Interviewer: The target is an acylphosphatase from Clostridia, numbered straight along the chain: MKIRKKLVFYGEVQGVGFRYRAYYIAQSLDLAGWVYNRWDGNVEMEVEGEQTAITSLIARLKTAPFLRIDRVEQEEIPVKNESGFRVMD
The starting binder is a nanobody, numbered the same way: QVQLQESGGGLVQAGGSLRLSCAASGITLRTNLLAWYRQTPGKQRERIAIINSEGRTRYVDSVKGRFTISRDDAKNTMYLQMNSLIPEDTAVYYCNLLDRSGGDGARFWGRGTQVTVSS

Predicted complex (target, then binder):
Amino acid sequence: MKIRKKLVFYGEVQGVGFRYRAYYIAQSLDLAGWVYNRWDGNVEMEVEGEQTAITSLIARLKTAPFLRIDRVEQEEIPVKNESGFRVMD
Amino acid sequence: QVQLQESGGGLVQAGGSLRLSCAASGITLRTNLLAWYRQTPGKQRERIAIINSEGRTRYVDSVKGRFTISRDDAKNTMYLQMNSLIPEDTAVYYCNLLDRSGGDGARFWGRGTQVTVSS
């Protein structure tokens, strides 16, 4: 079943390659959405696809070197039926 | 070579005030996100205050109303005014600059300055 989540990653998550790591993981898992550096040094993401793939993305980001995720806020939002995952500036 | 140097730490009685400074060299503050962190022994460092290039700020709840982050881009320096200090504010304070001018960005840290608040 396809779902969509809005995520906010709090911590030392900018300046450490987070957005590009998220991009490559999302592509490998066939997830759609986007990732964006917030003004406050945290990272915002929308991700759409299978629940298990979204769970895997979060888990792989939590184990990535050189970044420190202190908290992840998650909210399920309506599906938008997008394709592709992009890094937003 | 980018360097950040903190100053203004020390011993202060509870209820007192300190002003920390962070002077940058080898990089300008203008377009960057600036932050103060603190670390107590045995804990991870905590981001307590941030200020962006437009002057927008955010604080953790434990320091709201007592601490004020500011920046002086002409002097290439940022500040943390700490008022109404309590023993729980005892920590090493670090300045942090997130350079957002490049693709992925880069983080730079100062060496830290000790603040000790006695009761």
């Amino acid at each position: 079943m396809k779902i969509r989540k809005k995520l906010v990653f709090y911590g030392e998550v900018q300046g450490v390659g987070f957005r590009y790591r998220a991009y490559y993981i999302a592509q490998s898992l066939d997830l759609a959405g986007w990732v964006y550096n917030r003004w406050d040094g945290n990272v915002e993401m929308e991700v759409e696809g299978e629940q298990t793939a979204i769970t895997s993305l979060i888990a792989r980001l939590k184990t990535a070197p050189f970044l420190r995720i202190d908290r992840v806020e998650q909210e399920e939002i309506p599906v938008k039926n997008e394709s592709g995952f992009r890094v937003m500036d | 070579q980018v360097q950040l140097q903190e100053s203004g730490g020390g011993l202060v009685q509870a209820g007192g005030s300190l002003r920390l400074s962070c002077a940058a060299s080898g990089i300008t503050l203008r377009t960057n996100l600036l932050a103060w962190y603190r670390q107590t022994p045995g804990k991870q460092r905590e981001r307590i205050a941030i200020i962006n290039s437009e002057g927008r700020t955010r604080y953790v709840d434990s320091v709201k109303g007592r601490f004020t982050i500011s920046r002086d881009d002409a002097k290439n320096t940022m500040y943390l005014q700490m008022n109404s200090l309590i023993p729980e504010d005892t920590a090493v304070y670090y300045c942090n600059l997130l350079d957002r001018s490049g693709g992925d960005g880069a983080r730079f840290w100062g060496r830290g300055t000790q603040v000790t608040v006695s009761s």
Every structure and binding outcome we discuss is computed, not measured, and may turn out to be wrong. First candidate: Asn52Tyr, in the binder's CDR2. Does it weaken the interaction between binder and target?

Designer: Yes, the prediction is a much weaker interaction, so the start remains the running best. Asn52 rests against Trp39, in a loop of the target. With Tyr52, the model finds no placement it can trust. My inference is that the bulky ring crowds a spot that suited a smaller side chain.

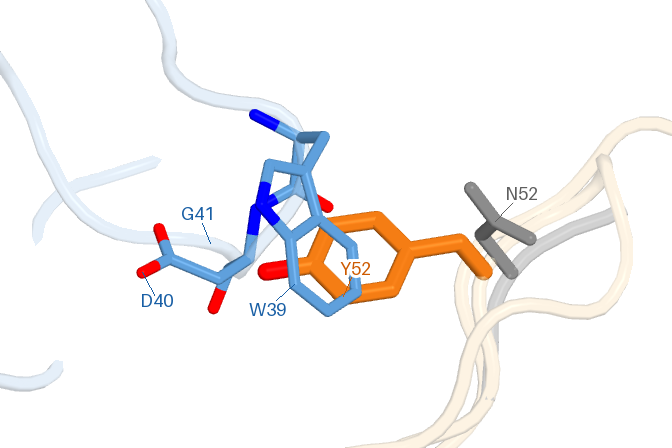
Asn52Tyr laid onto the earlier design's pose, with the old side chain in gray, the new one in orange, and target residues Trp39, Asp40 and Gly41 in blue. Here and below, any dashes link polar atoms that lie close in one sampled model; the text follows the consensus of the predictions, so the two can differ.

Interviewer: The next candidate pairs Arg100Val + Asp104Tyr, both in CDR3. Is it expected to keep, gain or lose binding to the target?

Designer: It is likely to lose binding, by a plain margin, and is set aside. In the running best, Arg100 only brushes the target around Trp39, while Asp104 pairs backbone to backbone with the target's Gly15 and lies against Tyr20. The variant has no reliable pose. Both substitutions remove a charge, and losing the acid near the target's Arg19 may hurt, but the pair can't say which change matters more.

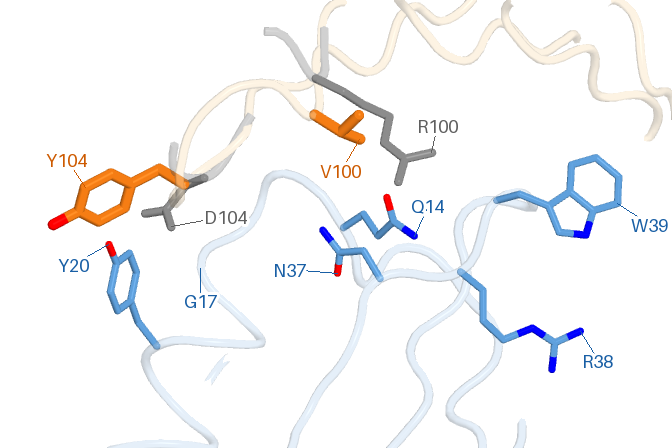
Arg100Val and Asp104Tyr, shown with target residues Gln14, Gly17, Tyr20, Asn37, Arg38 and Trp39.

Interviewer: Now a substitution in CDR1, Leu33Met. Which direction does the predicted affinity move?

Designer: Downward, and by a lot, so the running best stands. Leu33 packs against the target's Asp40, and no dependable pose emerges with Met33. Both side chains are greasy, so lost hydrophobicity isn't an obvious culprit. Perhaps the longer, more flexible Met simply fits less well.

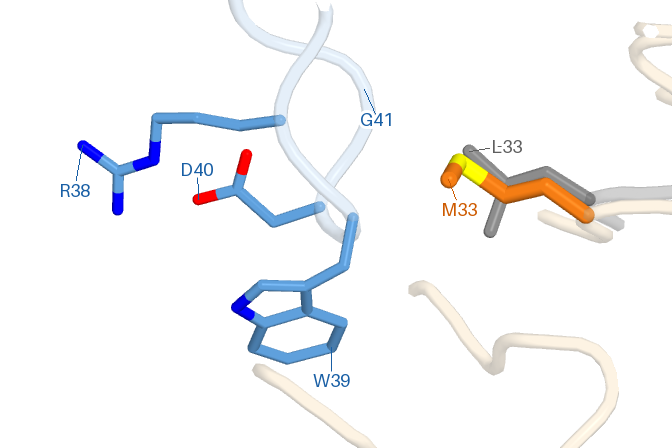
Leu33Met, shown with target residues Arg38, Trp39, Asp40 and Gly41.

Interviewer: Position 33 comes up again in Leu33Gln + Thr57Asn, the second change being in CDR2. Does this candidate bind better or worse than the running best?

Designer: Much worse, according to the prediction, and it is dropped. Leu33 again gives up its packing on Asp40, and Thr57 had only a slight touch on Trp39. Neither new side chain is placed with confidence. Gln33 is polar as well as longer than Leu, which may suit this spot poorly, though Thr57Asn could share the blame.

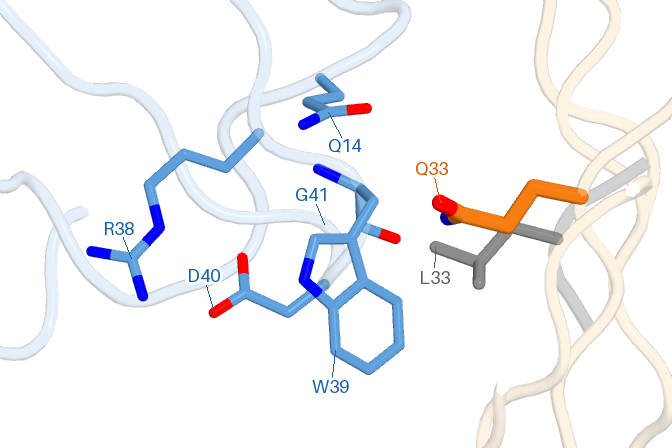
Leu33Gln, shown with target residues Gln14, Arg38, Trp39, Asp40 and Gly41.

Interviewer: Back to position 52, this time with Asn52Asp. Tell me plainly: does it help or harm binding?

Designer: It helps, in the model's estimate, and becomes the running best. Asp52 still packs on Trp39, as Asn52 did. What changes is nearby: the binder's Arg100 now also packs on Trp39, and its side chain hydrogen-bonds to that residue's backbone. The new negative charge may help settle the positive Arg100 there, though that is an inference.

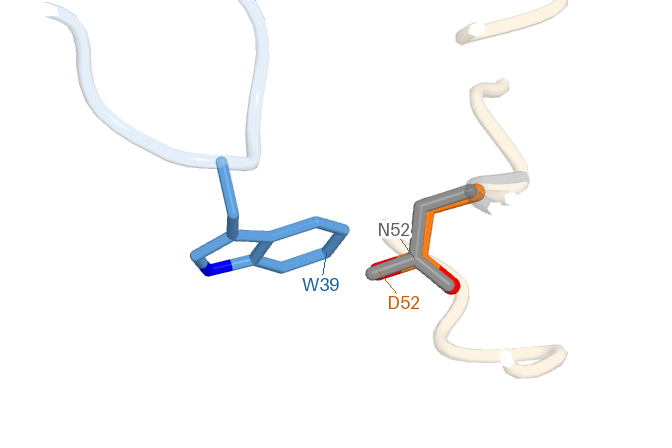
Asn52Asp, shown with target residue Trp39.

Interviewer: With Asp52 in place, the next candidate is Ile50Ser + Arg107Lys, one substitution in CDR2 and one in CDR3. Is the binder likely to become stickier toward the target?

Designer: No, it is predicted to be far less sticky, and the running best is unchanged. Ile50 packs on Trp39 and Asp40. Arg107 lies against the target's Glu12, and its side chain hydrogen-bonds to the backbone of Gln14. The variant's pose can't be trusted. Small, polar Ser50 probably sacrifices greasy contact, but the pairing leaves Lys107's share unknown.

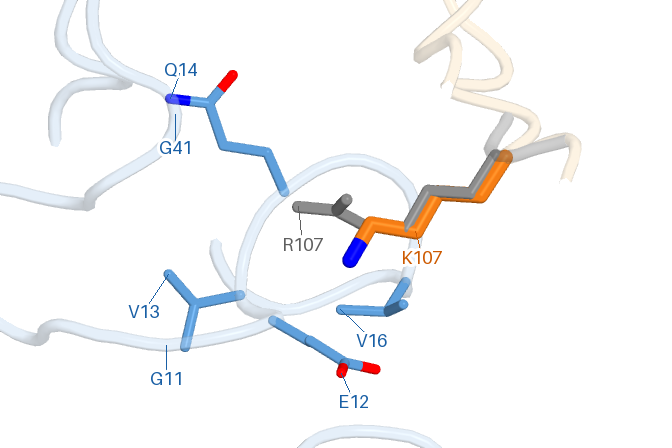
Arg107Lys laid onto the earlier design's pose, shown with target residues Gly11, Glu12, Val13, Gln14, Val16 and Gly41.

Interviewer: Then comes Arg56Ser + Arg100Leu, in CDR2 and CDR3. Does that weaken the interaction?

Designer: Yes, the computed interaction is much weaker, and the candidate is rejected. Both arginines pack on Trp39 in the running best, and Arg100 also hydrogen-bonds to its backbone. No confident arrangement survives the double change. Two positive charges beside an aromatic ring disappear together, a plausible reason for the loss, but it can't be assigned to either one.

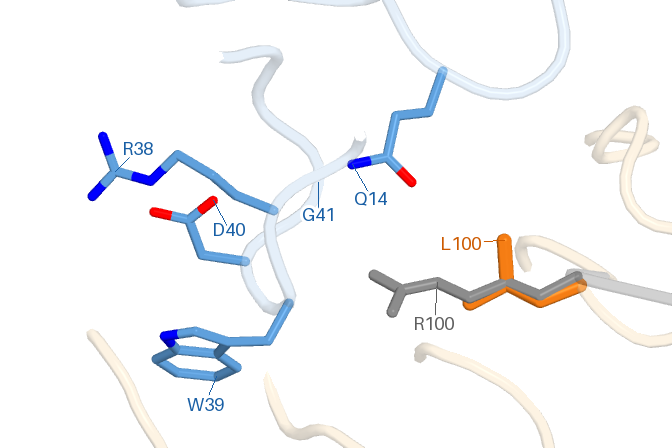
Arg100Leu laid onto the earlier design's pose, shown with target residues Gln14, Arg38, Trp39, Asp40 and Gly41.

Interviewer: What about Asp52Val, which replaces the acid carried forward earlier? Should we expect binding to be kept, gained or lost?

Designer: Lost, most likely, by a plain margin, so Asp52 stays. Val52 still packs on Trp39, so that contact alone doesn't account for the drop. The difference is chemical: Val has no charge and can't hydrogen-bond through its side chain. That fits the idea that the negative charge is useful here.

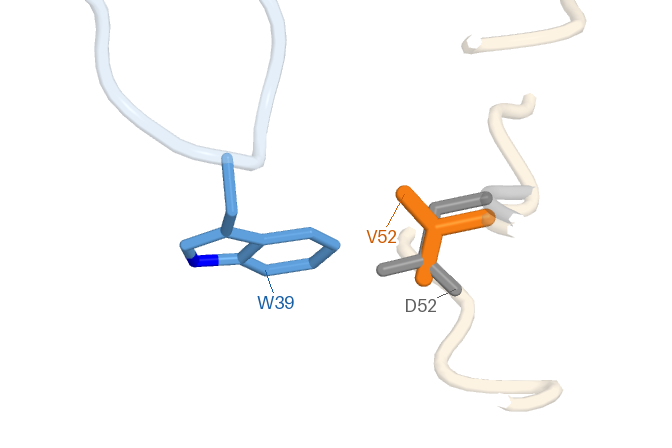
Asp52Val, shown with target residue Trp39.

Interviewer: Another pair now: Ile50Val + Arg107Pro. Which way does the affinity go?

Designer: Sharply downward, by prediction, and the running best holds. The contacts at stake are Ile50's packing on Trp39 and Asp40, and Arg107's contacts with Glu12 and the backbone of Gln14. The new pose is unreliable. Pro107 has no side-chain group for that hydrogen bond, which may contribute, but Val50 is also smaller than Ile, and the two effects aren't separated.

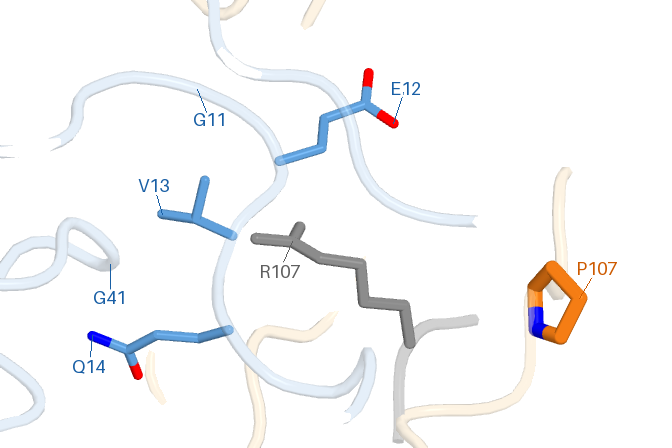
Arg107Pro laid onto the earlier design's pose, shown with target residues Gly11, Glu12, Val13, Gln14 and Gly41.

Interviewer: Position 107 now changes alone, in Arg107Asn. Does that leave the binder better or worse than the running best?

Designer: Better, the model says, and it becomes the new running best. Asn107 gives up the packing on Glu12 but keeps a side-chain hydrogen bond to the backbone of Gln14. A shorter polar side chain can evidently serve that role in the model. The listed contacts don't explain why binding should improve, rather than merely hold.

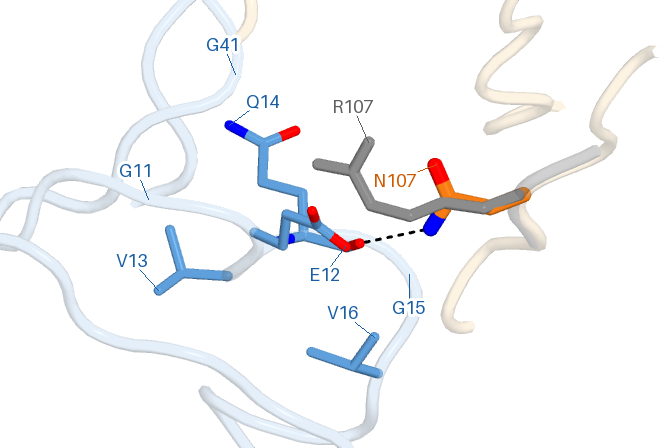
Arg107Asn, shown with target residues Gly11, Glu12, Val13, Gln14, Gly15, Val16 and Gly41.

Interviewer: Next are two CDR2 substitutions together, Glu54Arg + Thr57Trp. Do they help or harm?

Designer: They help, as predicted, and both are carried forward. The contacts hardly reveal why. Position 54 has no steady contact with the target before or after, and position 57 just grazes Trp39 in both versions. A large aromatic side chain near Trp39 could be favorable, but that is a guess, and the benefit belongs to the pair until each change is tried alone.

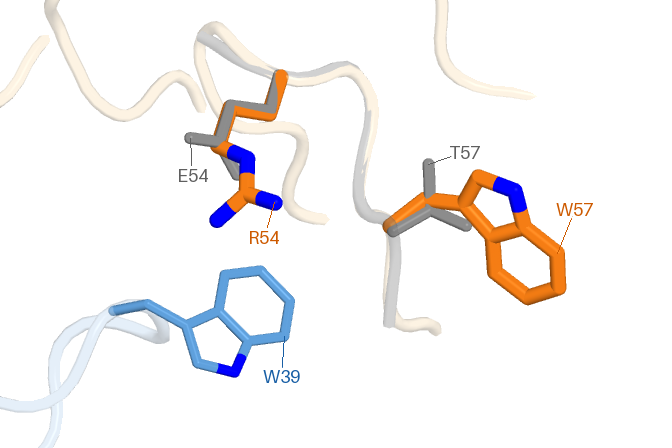
Glu54Arg and Thr57Trp, shown with target residue Trp39.

Interviewer: Arg56 returns, now on its own, as Arg56Ile. Is the binder likely to be stickier?

Designer: No, likely less sticky, by a plain margin, so Arg56 remains. Ile56 still packs on Trp39, just as Arg56 does. Packing therefore isn't the whole story. The missing positive charge, which can interact favorably with an aromatic ring, is a reasonable suspect.

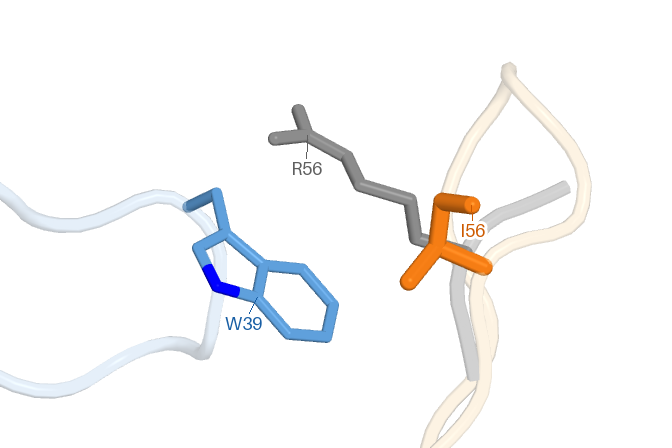
Arg56Ile, shown with target residue Trp39.

Interviewer: And an aromatic at the same position, paired with a CDR3 change: Arg56Trp + Gly105His. Does this weaken the interaction?

Designer: Yes, the forecast is a severe weakening, and the running best stays put. Arg56 loses its established packing on Trp39, and Gly105, which lightly touches the target's Gly15, becomes a much larger residue. The model offers no confident pose. Added bulk at both sites may be hard to accommodate, but the two substitutions can't be judged separately.

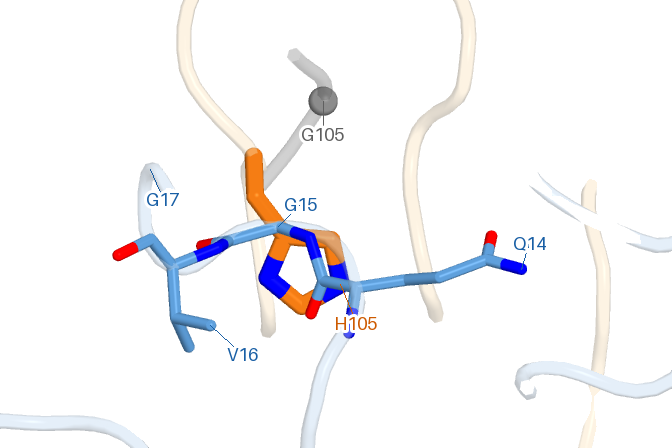
Gly105His laid onto the earlier design's pose, shown with target residues Gln14, Gly15, Val16 and Gly17.

Interviewer: Arg30Ser sits in CDR1. Would you expect it to keep, gain or lose binding?

Designer: Keep it; the predicted binding is about the same, and the running best isn't replaced. Neither Arg30 nor Ser30 makes steady contact with the target. Removing a positive charge there appears to matter little, presumably because the side chain isn't part of the working interface.

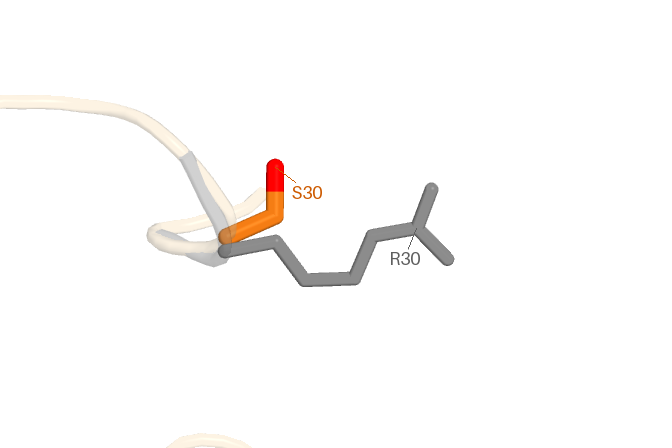
Arg30Ser, with no target residue close enough to be drawn.

Interviewer: In CDR3, Ala106Ile makes a small side chain larger. Which direction does affinity move?

Designer: Nowhere much, on this prediction, so the running best is retained. Ala106 touches Gly15 only lightly, and Ile106 does the same. The extra greasy bulk seems to be tolerated without finding useful new contact.

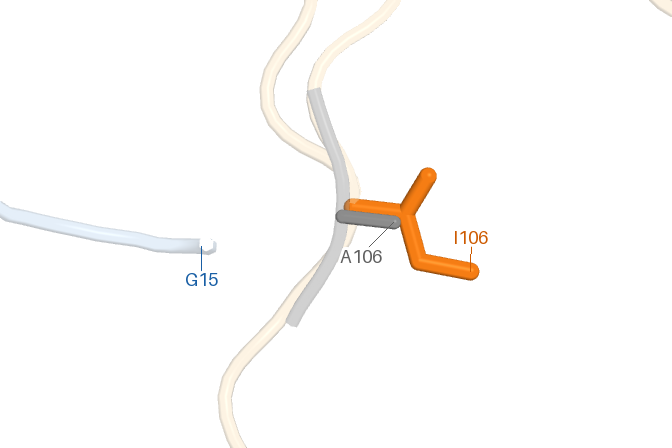
Ala106Ile, shown with target residue Gly15.

Interviewer: Now Arg100Ser + Asp104Thr, both in CDR3. Better or worse than the running best?

Designer: Much worse, by the model's reckoning, and it is not adopted. Arg100 packs on Trp39 and hydrogen-bonds to its backbone. Asp104 now does more than it did at the start: besides its backbone pairing with Gly15, its side chain hydrogen-bonds to the backbones of Val16 and Gly17 and forms a salt bridge with the target's Arg19. The variant has no trustworthy pose. Thr can't supply the negative charge for that salt bridge, a likely part of the loss, though Arg100Ser may add to it.

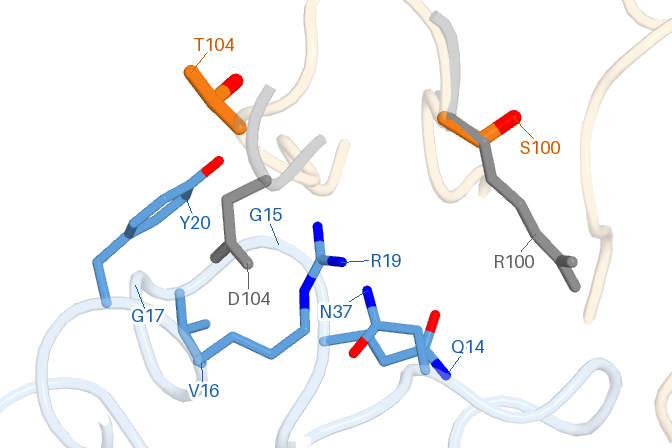
Arg100Ser and Asp104Thr laid onto the earlier design's pose, shown with target residues Gln14, Gly15, Val16, Gly17, Arg19, Tyr20 and Asn37.

Interviewer: Which design is the overall best, then?

Designer: The one carrying Asn52Asp + Glu54Arg + Thr57Trp + Arg107Asn. It is predicted to bind far better than the start, with a confidently modelled interface: QVQLQESGGGLVQAGGSLRLSCAASGITLRTNLLAWYRQTPGKQRERIAIIDSRGRWRYVDSVKGRFTISRDDAKNTMYLQMNSLIPEDTAVYYCNLLDRSGGDGANFWGRGTQVTVSS

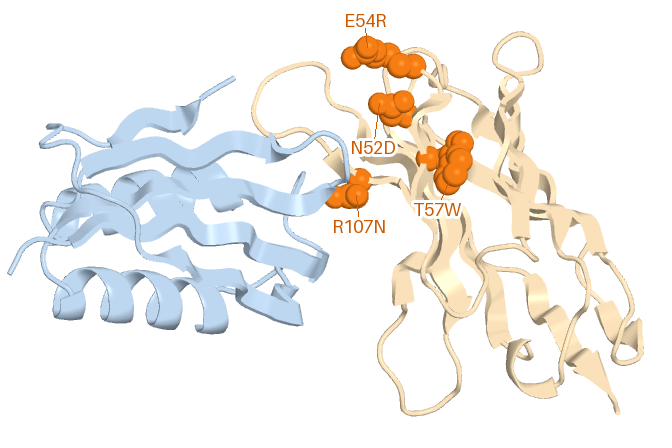
The whole final complex, with the target in pale blue, the binder in pale orange, and the side chains that differ from the start as orange spheres.

Interviewer: So what does this target want from a binder?

Designer: The predictions favor a CDR2 surface built around the target's Trp39. Position 52 wants a compact acid: Asp outranks Asn and Val, and bulky Tyr fares badly. Position 56 wants Arg, since Ile alone is worse and Ser and Trp both fail in pairs. Leu is favored at 33, where Met alone fails badly. Ile looks best kept at 50, though it was only ever changed alongside 107.

In CDR3, the predictions favor a positive Arg100 against Trp39 and a negative Asp104 facing Arg19, with the caution that both were tested only in pairs. At 107, a short polar Asn that reaches the backbone of Gln14 is preferred over Arg. Arg54 and Trp57 are worth keeping together, their separate value unknown.

Arg45 with Glu12 and Arg58 with Asp40 form salt bridges that were never varied, so keeping them is prudent rather than proven. Positions 30 and 106 look tolerant of the one change each received. What to avoid is bulk at 52, and stripping the charges from 52 and 56. Matching a lost contact isn't enough either: Val52 and Ile56 still pack on Trp39, yet both are predicted to bind worse.